The site on this target, a putative bacterial pre-16S rRNA nuclease, posed a problem of mixed chemistry. Hydrophobic side chains on its strands, loops and helices lay close beside acidic and basic ones. Covering nonpolar surface generally helps two proteins associate, but stripping water from a neighboring charge is costly unless the binder supplies a partner for it.

Target sequence: MGRSLGIDLGSKRVGIALSDKSNIIASPFKTLSFKNHKDLLSQLGELINEFDVKTIVLGLPLNMNGIDSPQTKKIREFKSSLLKFNIPIIYEDERLSSVSAKKSMVIQNIKTGYNKPEIDMRAAAIILQQHLDKINN

Starting binder, a nanobody (VHH): EVQLVESGGGLVQPGRSLTLSCAASGFTVILFIMGWYRQAPGKQRELVAAIVYGITRYADSVKGRFTISRDNAKNSIYLQMNSLRPEDTALYYCARKLFLFEDDGFTYWGQGTQVTVSS

Here is the predicted structure of the unmutated complex.
């Protein structure tokens, strides 16, 4: 069994989470800063190789009617650029209240110090953990 | 810079209690996998207790006697150790883990605090 990589795509930063080899627990790993799209893909390629990633999980924040928003369109375009890595890419539907609520709780629980990068990698871990919980049930 | 500082170890008699503390800096403990590990002389370091996103896990040998907890305001984790036994004697480490179930190079360790349970 290979690891899964969770991605919380932001405009200037990308939160990254990784699972254990048995795909049981998602862990926040790091937040990537990137110069451009090519730089982001290069950094992701290095992570995929370093950790032998077998699955990518992306958060997809559809609106309540299941219709794309501007953010979801950006995420779908991002998925297209990930296809070159030739590994499965799974969307995690953020309309599920548990994902959205958990992300809000992380933000509310981080008051002092206001550490945006830690928040981003936690959001990625929440997204990834929701996926892992589904496949292990 | 990530730092973990354990305190609260000491010499105690069997059956007594002790509370270990781990003060963290350079990161927010609630956002990471945190754990207590111990290493007795000549033995491998073993997991004692962990907090994984608010869910606690314990080694079978300490269930019902030890309790891990977290104080977000102090950015600290604790290990309450009750009904201590001689086999609990070890150097106790606070850790921030990337992968709870794996021995890897991404773990941050404290310096350890000694717990000795002896008559």
């Amino acid at each position: 069994m290979g690891r899964s990589l969770g991605i919380d795509l932001g405009s200037k930063r990308v939160g990254i989470a990784l699972s254990d080899k048995s795909n049981i627990i998602a862990s926040p790993f790091k937040t990537l800063s990137f110069k451009n799209h090519k730089d982001l893909l290069s950094q992701l390629g290095e992570l995929i190789n370093e950790f032998d990633v077998k699955t990518i999980v992306l958060g997809l924040p559809l609106n309540m009617n299941g219709i794309d928003s501007p953010q979801t369109k950006k995420i779908r375009e991002f998925k297209s650029s990930l296809l070159k890595f030739n590994i499965p890419i799974i969307y995690e539907d953020e309309r599920l209240s548990s994902v959205s609520a958990k992300k809000s709780m992380v933000i509310q629980n981080i008051k002092t110090g206001y550490n945006k990068p830690e928040i981003d990698m936690r959001a990625a871990a929440i997204i990834l953990q929701q996926h892992l919980d589904k496949i292990n049930n | 810079e990530v730092q973990l500082v354990e305190s609260g170890g000491g010499l105690v008699q069997p059956g007594r209690s002790l509370t270990l503390s781990c003060a963290a800096s350079g990161f927010t403990v609630i956002l990471f996998i945190m754990g207590w590990y111990r290493q007795a002389p000549g033995k491998q370091r073993e997991l004692v207790a962990a907090i994984v996103y608010g869910i606690t896990r314990y080694a079978d040998s300490v269930k019902g006697r030890f309790t891990i907890s977290r104080d977000n305001a102090k950015n600290s984790i604790y290990l309450q150790m009750n009904s201590l036994r001689p086999e609990d004697t070890a150097l106790y480490y606070c850790a921030r883990k990337l992968f709870l179930f794996e021995d890897d190079g991404f773990t941050y360790w404290g310096q350890g605090t000694q717990v000795t349970v002896s008559s």

All structures and changes in binding described here were predictions of a computational model, not experimental observations. Each trial made one mutation in the incumbent, the best design up to that point, and was compared with it. Residues are numbered sequentially along each chain rather than by an antibody scheme.

## Trial 1: Glu102Lys

Glu102, in the binder's CDR3, formed a salt bridge with target Arg3 and a hydrogen bond to the backbone of target Lys21, while lying near the like charge of target Asp20. Its mutation to lysine was strongly disfavored by the calculation. The variant could not be placed reliably on the target. Reversing the charge probably turned attraction to Arg3 into repulsion, outweighing any relief near Asp20.

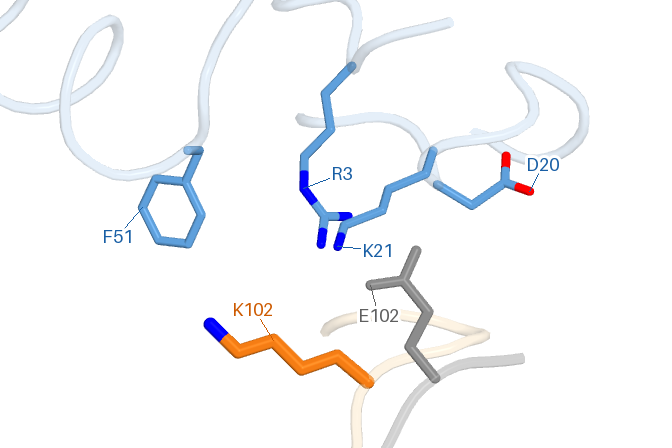
Glu102Lys, with the old side chain in gray, the new one in orange, and target Arg3, Asp20, Lys21 and Phe51 in blue. The close-ups each come from a single predicted structure, whose polar contacts are dashed; only those that persist from model to model count as bonds in the text.

## Trial 2: Phe32Gln

Glutamine replaced Phe32 of CDR1, whose ring rested against Glu118 and Met121 on a target helix. The calculation heavily disfavored the mutation and yielded no dependable complex. A flexible, polar amide was likely a poor substitute for a broad nonpolar face beside the methionine.

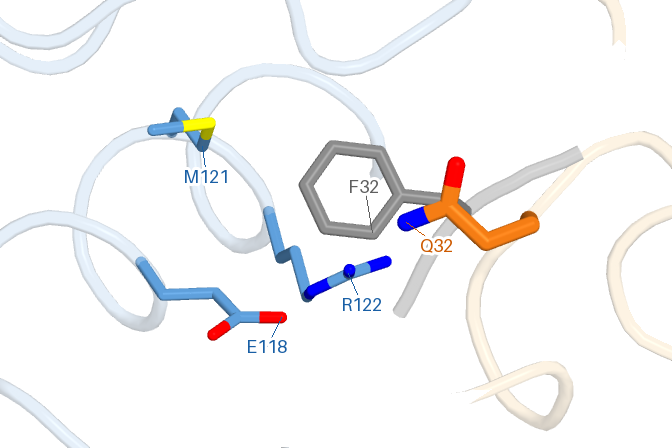
Phe32Gln beside target Glu118, Met121 and Arg122.

## Trial 3: Leu98Asn

Leu98 of CDR3 touched target Phe29 and made a backbone hydrogen bond to target Ser27. Asparagine in its place was strongly disfavored, and the binding geometry became uncertain. Asparagine is branched like leucine and has the same backbone groups, so the likely fault was its polarity next to an aromatic ring.

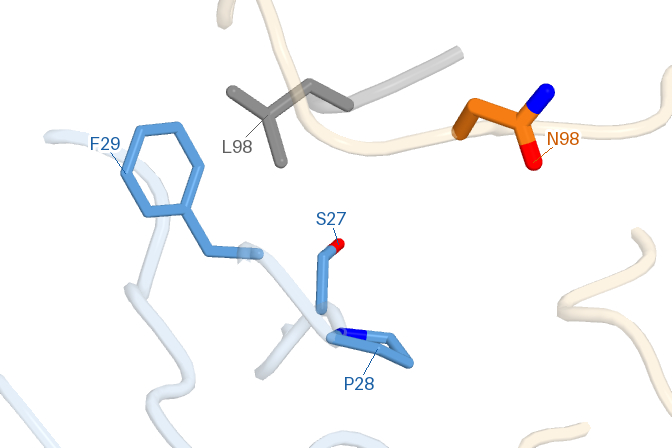
Leu98Asn with target Ser27, Pro28 and Phe29.

## Trial 4: Phe99Trp

The next CDR3 residue, Phe99, lay among target Arg3, Leu18, Ser19 and Phe51 and was mutated to tryptophan. The calculation disfavored this by a wide margin. No convincing arrangement of the two chains emerged, perhaps because the larger double ring did not fit among so many neighbors.

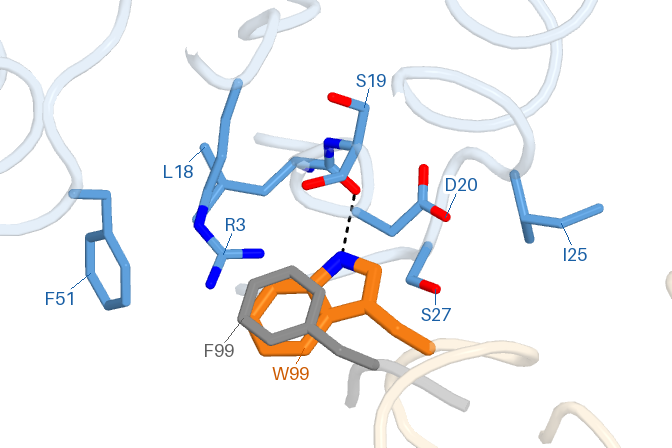
Phe99Trp amid target residues including Arg3, Leu18, Ser19 and Phe51.

## Trial 5: Leu98Gln

Binder Leu98, which lay against target Phe29 and bonded through its backbone to Ser27, was changed to glutamine. This was disfavored, though less severely than asparagine. Again the variant had no trustworthy placement. An amide probably suited this nonpolar contact poorly, and glutamine's extra methylene group may have softened the loss.

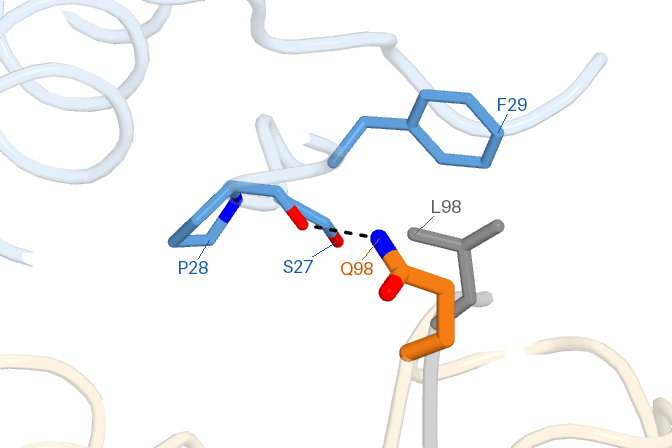
Leu98Gln alongside target Ser27, Pro28 and Phe29.

## Trial 6: Leu31Glu

In CDR1, Leu31 made contact with target Ile110, Glu118 and Arg122. Mutating it to glutamate was strongly disfavored by the calculation, which left the binder's position unresolved. Although a carboxylate could in principle pair with Arg122, it would also approach the negative Glu118 and the hydrophobic Ile110, and those costs probably dominated.

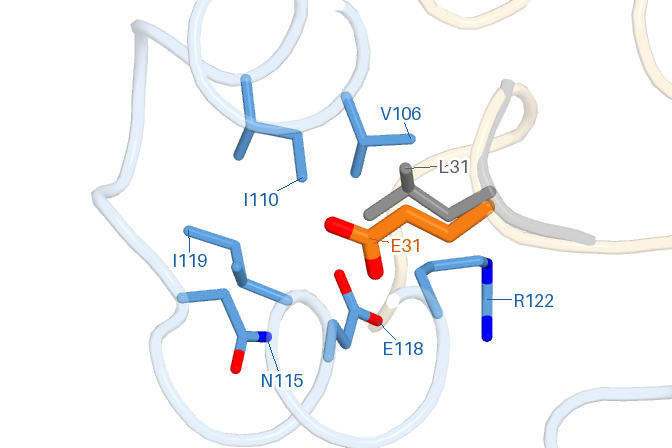
Leu31Glu laid onto the earlier design's pose, near target Ile110, Glu118 and Arg122.

## Trial 7: Glu102Asp

Aspartate kept the charge of binder Glu102 but shortened the side chain that reached target Arg3 and the Lys21 backbone. The mutation was heavily disfavored, with no reliable structure to inspect. Negative charge alone was apparently insufficient: the shorter acid may have fallen short of its partners while remaining close to target Asp20.

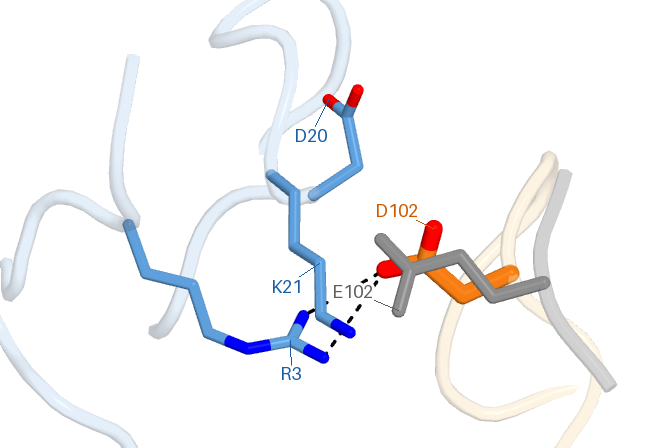
Glu102Asp with target Arg3, Asp20 and Lys21.

## Trial 8: Leu98Phe

Phenylalanine was substituted for binder Leu98, the neighbor of target Ser27 and Phe29. The calculation strongly disfavored it and did not settle on a binding mode. Together with the two amides, this suggested that the position needed a particular size and shape as well as hydrophobicity. A rigid ring may have held the binder's backbone away from the target strand.

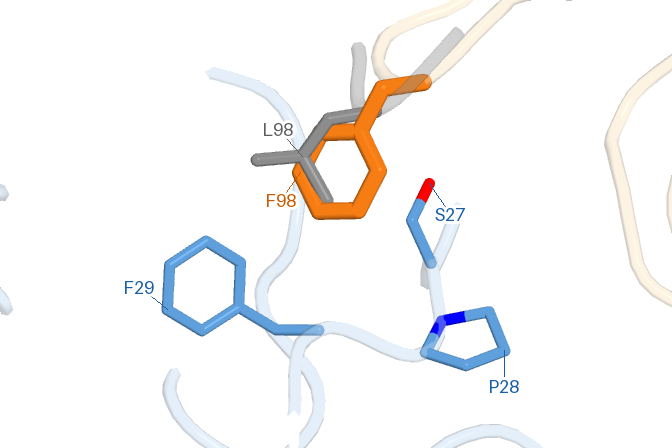
Leu98Phe next to target Ser27, Pro28 and Phe29.

## Trial 9: Leu31Phe

Binder Leu31, set among target Ile110, Glu118 and Arg122, became phenylalanine. This mutation was strongly favored by the calculation, and the variant replaced the starting design as the incumbent. Phe31 kept those contacts and also reached target Val106. The larger ring probably filled space that leucine had left open, lying against hydrophobic residues and the carbon stems of the charged ones.

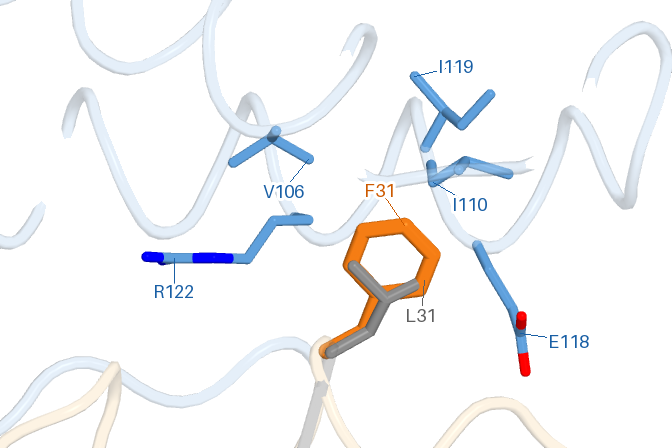
Leu31Phe among target Val106, Ile110, Glu118, Ile119 and Arg122.

## Trial 10: Phe31Tyr

Tyrosine added a hydroxyl to the binder's Phe31 ring, which touched target Val106, Ile110, Glu118 and Arg122. The change was disfavored by a large margin, and the complex could no longer be modelled with confidence. The ring's tip may have pointed into a tight, nonpolar spot that offered a hydroxyl neither room nor a partner.

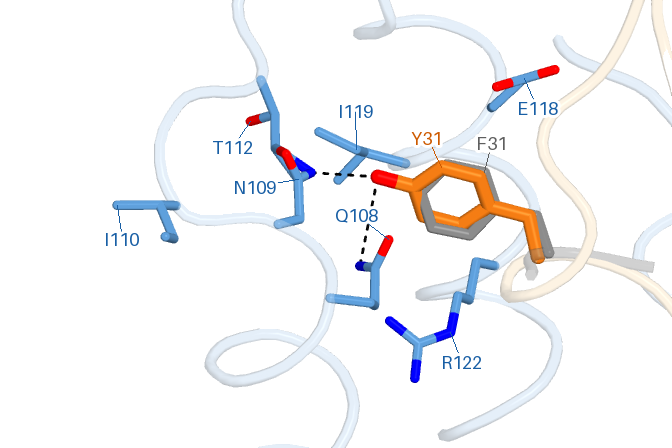
Phe31Tyr with target residues including Ile110, Glu118, Ile119 and Arg122.

## Trial 11: Glu102Lys

Lysine was again put in place of binder Glu102, now in the design carrying Phe31, where the glutamate still engaged target Arg3 and the Lys21 backbone. The calculation strongly disfavored it here too, and gave no credible placement. The predicted gain in CDR1 evidently did not make up for a reversed charge in CDR3.

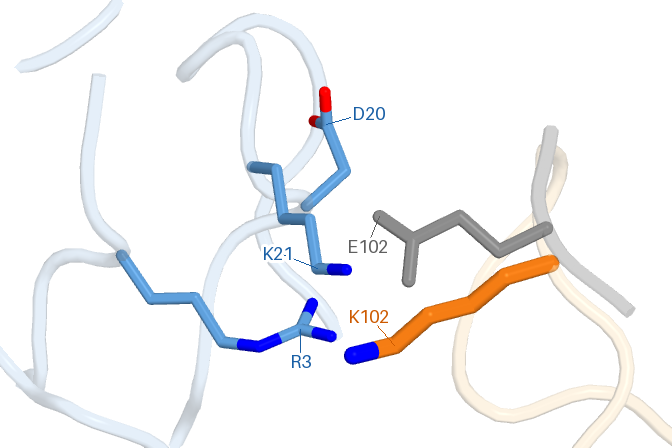
Glu102Lys superimposed on the earlier design's pose, with target Arg3, Asp20 and Lys21.

## Trial 12: Phe106Tyr

Phe106 of CDR3, which leaned on target Phe29 and Phe51, was mutated to tyrosine. The calculation favored this variant, and it became the incumbent. Tyr106 stayed against Phe51 and formed a hydrogen bond to target Glu50, although the Phe29 contact was absent from this model. Elsewhere, binder Phe32 gained a contact with target Pro28. The likely difference from position 31 was that this hydroxyl had an acceptor within reach.

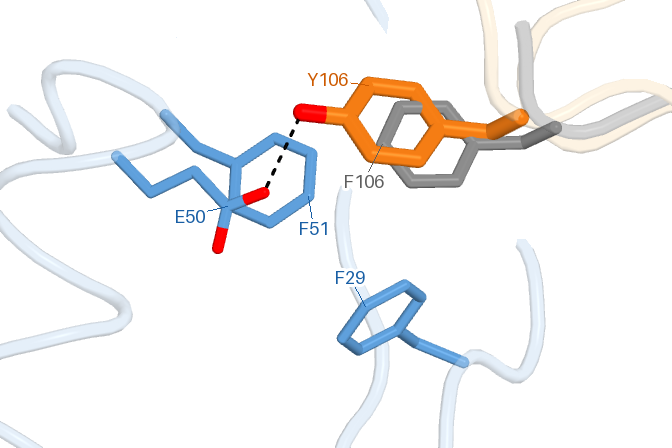
Phe106Tyr beside target Phe29, Glu50 and Phe51.

## Trial 13: Tyr106Arg

Arginine replaced binder Tyr106, the partner of target Glu50 and Phe51. It was strongly disfavored by the calculation. Arg106 did form a salt bridge with Glu50 and still touched Phe51, while binder Phe32 lost its contact with target Pro28. The ion pair probably could not repay the loss of aromatic packing and the cost of partly desolvating two charges.

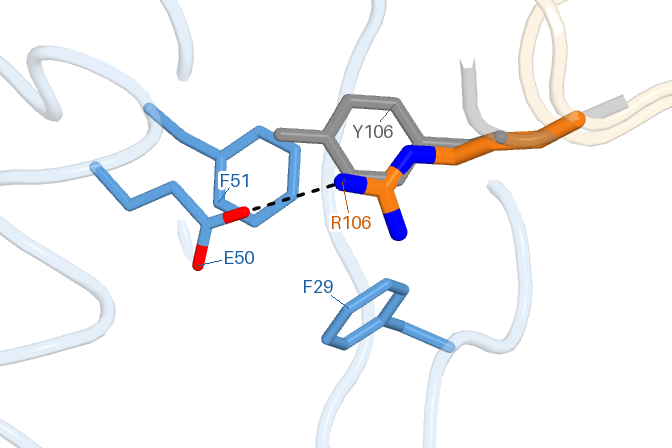
Tyr106Arg with target Phe29, Glu50 and Phe51.

## Trial 14: Ile33Val

Ile33 of CDR1, in contact with target Ser27, was trimmed by one carbon to valine. The calculation disfavored the smaller residue. Val33 still touched Ser27, and binder Arg57 picked up a contact with target Ile25, so the contacts did not explain the result. Looser packing was one possibility.

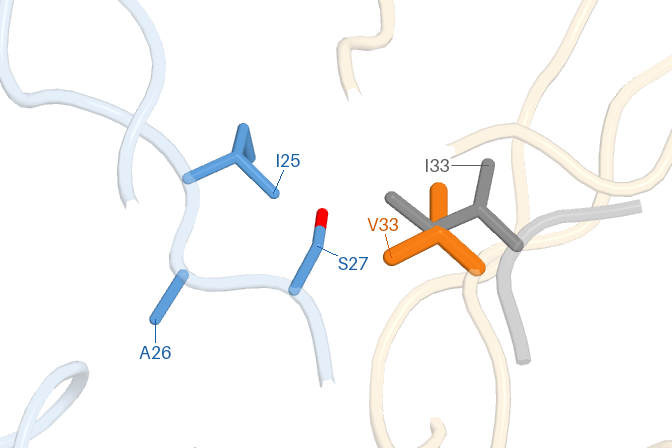
Ile33Val near target Ile25, Ala26 and Ser27.

## Trial 15: Tyr53Val

In CDR2, Tyr53 hydrogen-bonded to the backbone of target Ala26 and lay against target Pro28 and Arg122. Valine at this position was disfavored. It kept both packing contacts and added target Ile126, but could not make the hydrogen bond. Binder Thr28 also lost its hydrogen bonds to target Glu118, and binder Phe32 parted from Pro28. These losses apparently outweighed a new backbone hydrogen bond from binder Ile30 to Arg122 and a contact between binder Arg57 and target Ile25. The tyrosine may have helped set the position of CDR1 on the target.

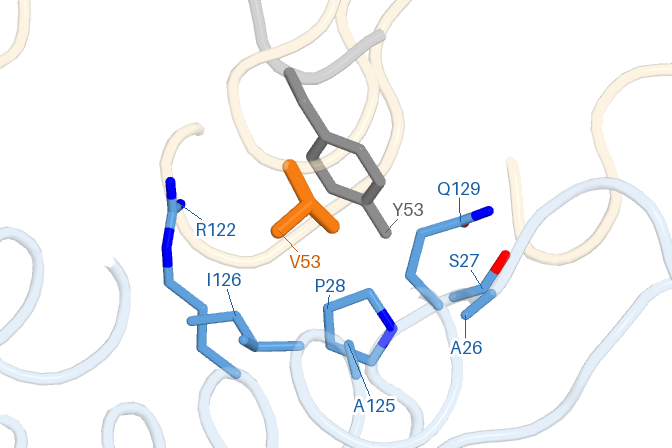
Tyr53Val with target residues including Ala26, Pro28, Arg122 and Ile126.

## Trial 16: Ile30Gly

Ile30 of CDR1 only grazed target Tyr114, and mutation to glycine removed its side chain altogether. Favored by the calculation, this variant took over as the incumbent. Gly30 made no persistent contact with the target, so no new interaction accounted for the gain. Glycine's backbone freedom may have let the loop seat Phe31 and Phe32 more comfortably.

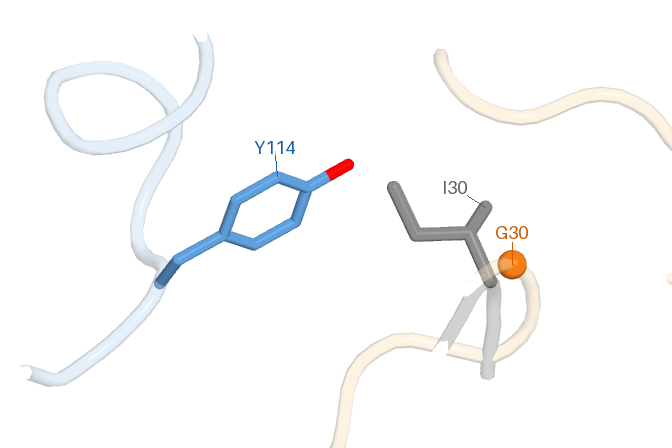
Ile30Gly with target Tyr114.

## Trial 17: Leu100Tyr

Leu100 of CDR3, which rested on target Ile25, was exchanged for tyrosine. The calculation was essentially indifferent, and the incumbent kept its leucine. Tyr100 also touched Ile25. Binder Ile33 gained a contact with target Ser27, as did binder Phe101 with target Asp20 and Ile24, while binder Tyr53 and Phe99 lost target Pro28 and Asp20, respectively. The gains and losses may simply have cancelled.

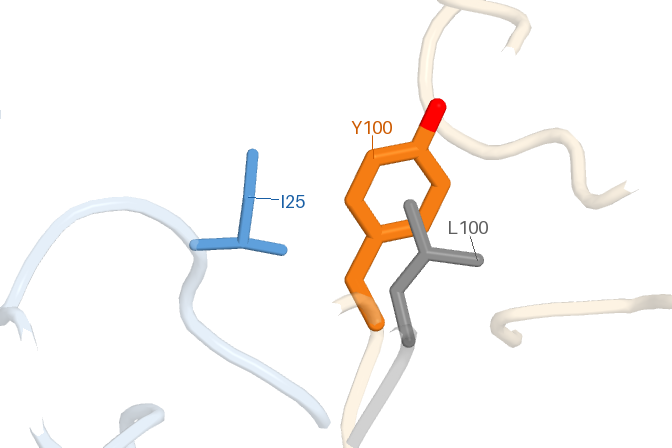
Leu100Tyr beside target Ile25.

## Trial 18: Phe31Pro

Proline replaced binder Phe31, which in the incumbent was surrounded by target Val106, Tyr114, Glu118, Ile119 and Arg122. The calculation heavily disfavored the mutation. Pro31 touched target Glu118, Met121 and Arg122 but no longer reached Val106, Tyr114 or Ile119. Binder Thr28 lost its backbone hydrogen bond to Glu118, and binder Tyr53 its bond to the target's Ala26 backbone. Proline probably both left the hydrophobic space unfilled and constrained the loop.

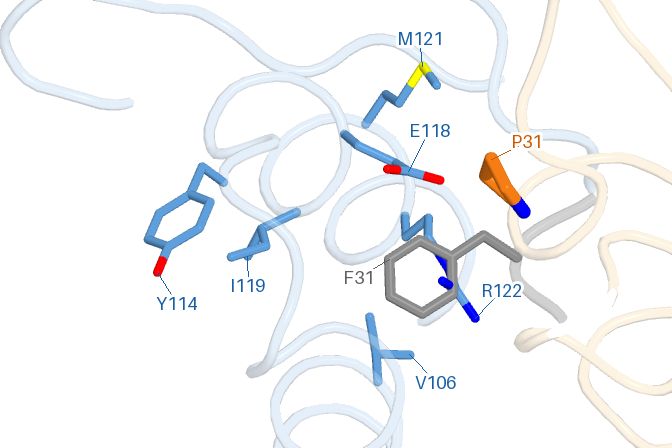
Phe31Pro among target Val106, Tyr114, Glu118, Ile119, Met121 and Arg122.

## The best design

The best design overall came from trial 16 and carried Ile30Gly, Leu31Phe and Phe106Tyr. The calculation strongly favored it over the starting design, and its interface was predicted with confidence.

Final sequence: EVQLVESGGGLVQPGRSLTLSCAASGFTVGFFIMGWYRQAPGKQRELVAAIVYGITRYADSVKGRFTISRDNAKNSIYLQMNSLRPEDTALYYCARKLFLFEDDGYTYWGQGTQVTVSS

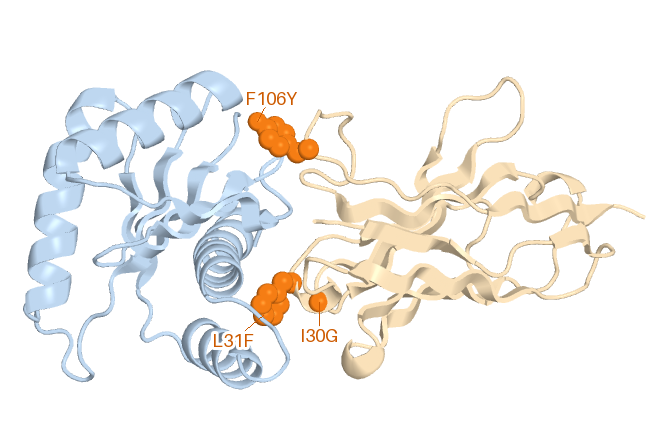
The whole final complex, with the target in pale blue, the binder in pale orange and the side chains that differ from the start as orange spheres.

## What the predictions favored at this site

In CDR1, the predictions favored nonpolar rings against the target's helices: Phe31 between target Val106, Ile119 and Arg122, and Phe32 on target Pro28, Glu118 and Met121. At binder position 31, phenylalanine far outdid leucine, glutamate, tyrosine and proline. Glycine was preferred to isoleucine at 30, and isoleucine to valine at 33. Binder Thr28 hydrogen-bonded to Glu118 but was never varied. In CDR2, tyrosine at 53, able to reach the target's Ala26 backbone, was preferred to valine.

In CDR3, the predictions favored leucine at 98 against target Phe29, phenylalanine at 99 against target Leu18 and Phe51, and the full length of glutamate at 102 for target Arg3. Position 106 did best with tyrosine, which offered a ring to Phe51 and a hydroxyl to target Glu50, while 100 accepted either leucine or tyrosine. By these predictions, the things to avoid in the binder were amides at 32 and 98, larger aromatic side chains at 98 and 99, a shortened or reversed charge at 102, and giving up the ring at 106 for a salt bridge.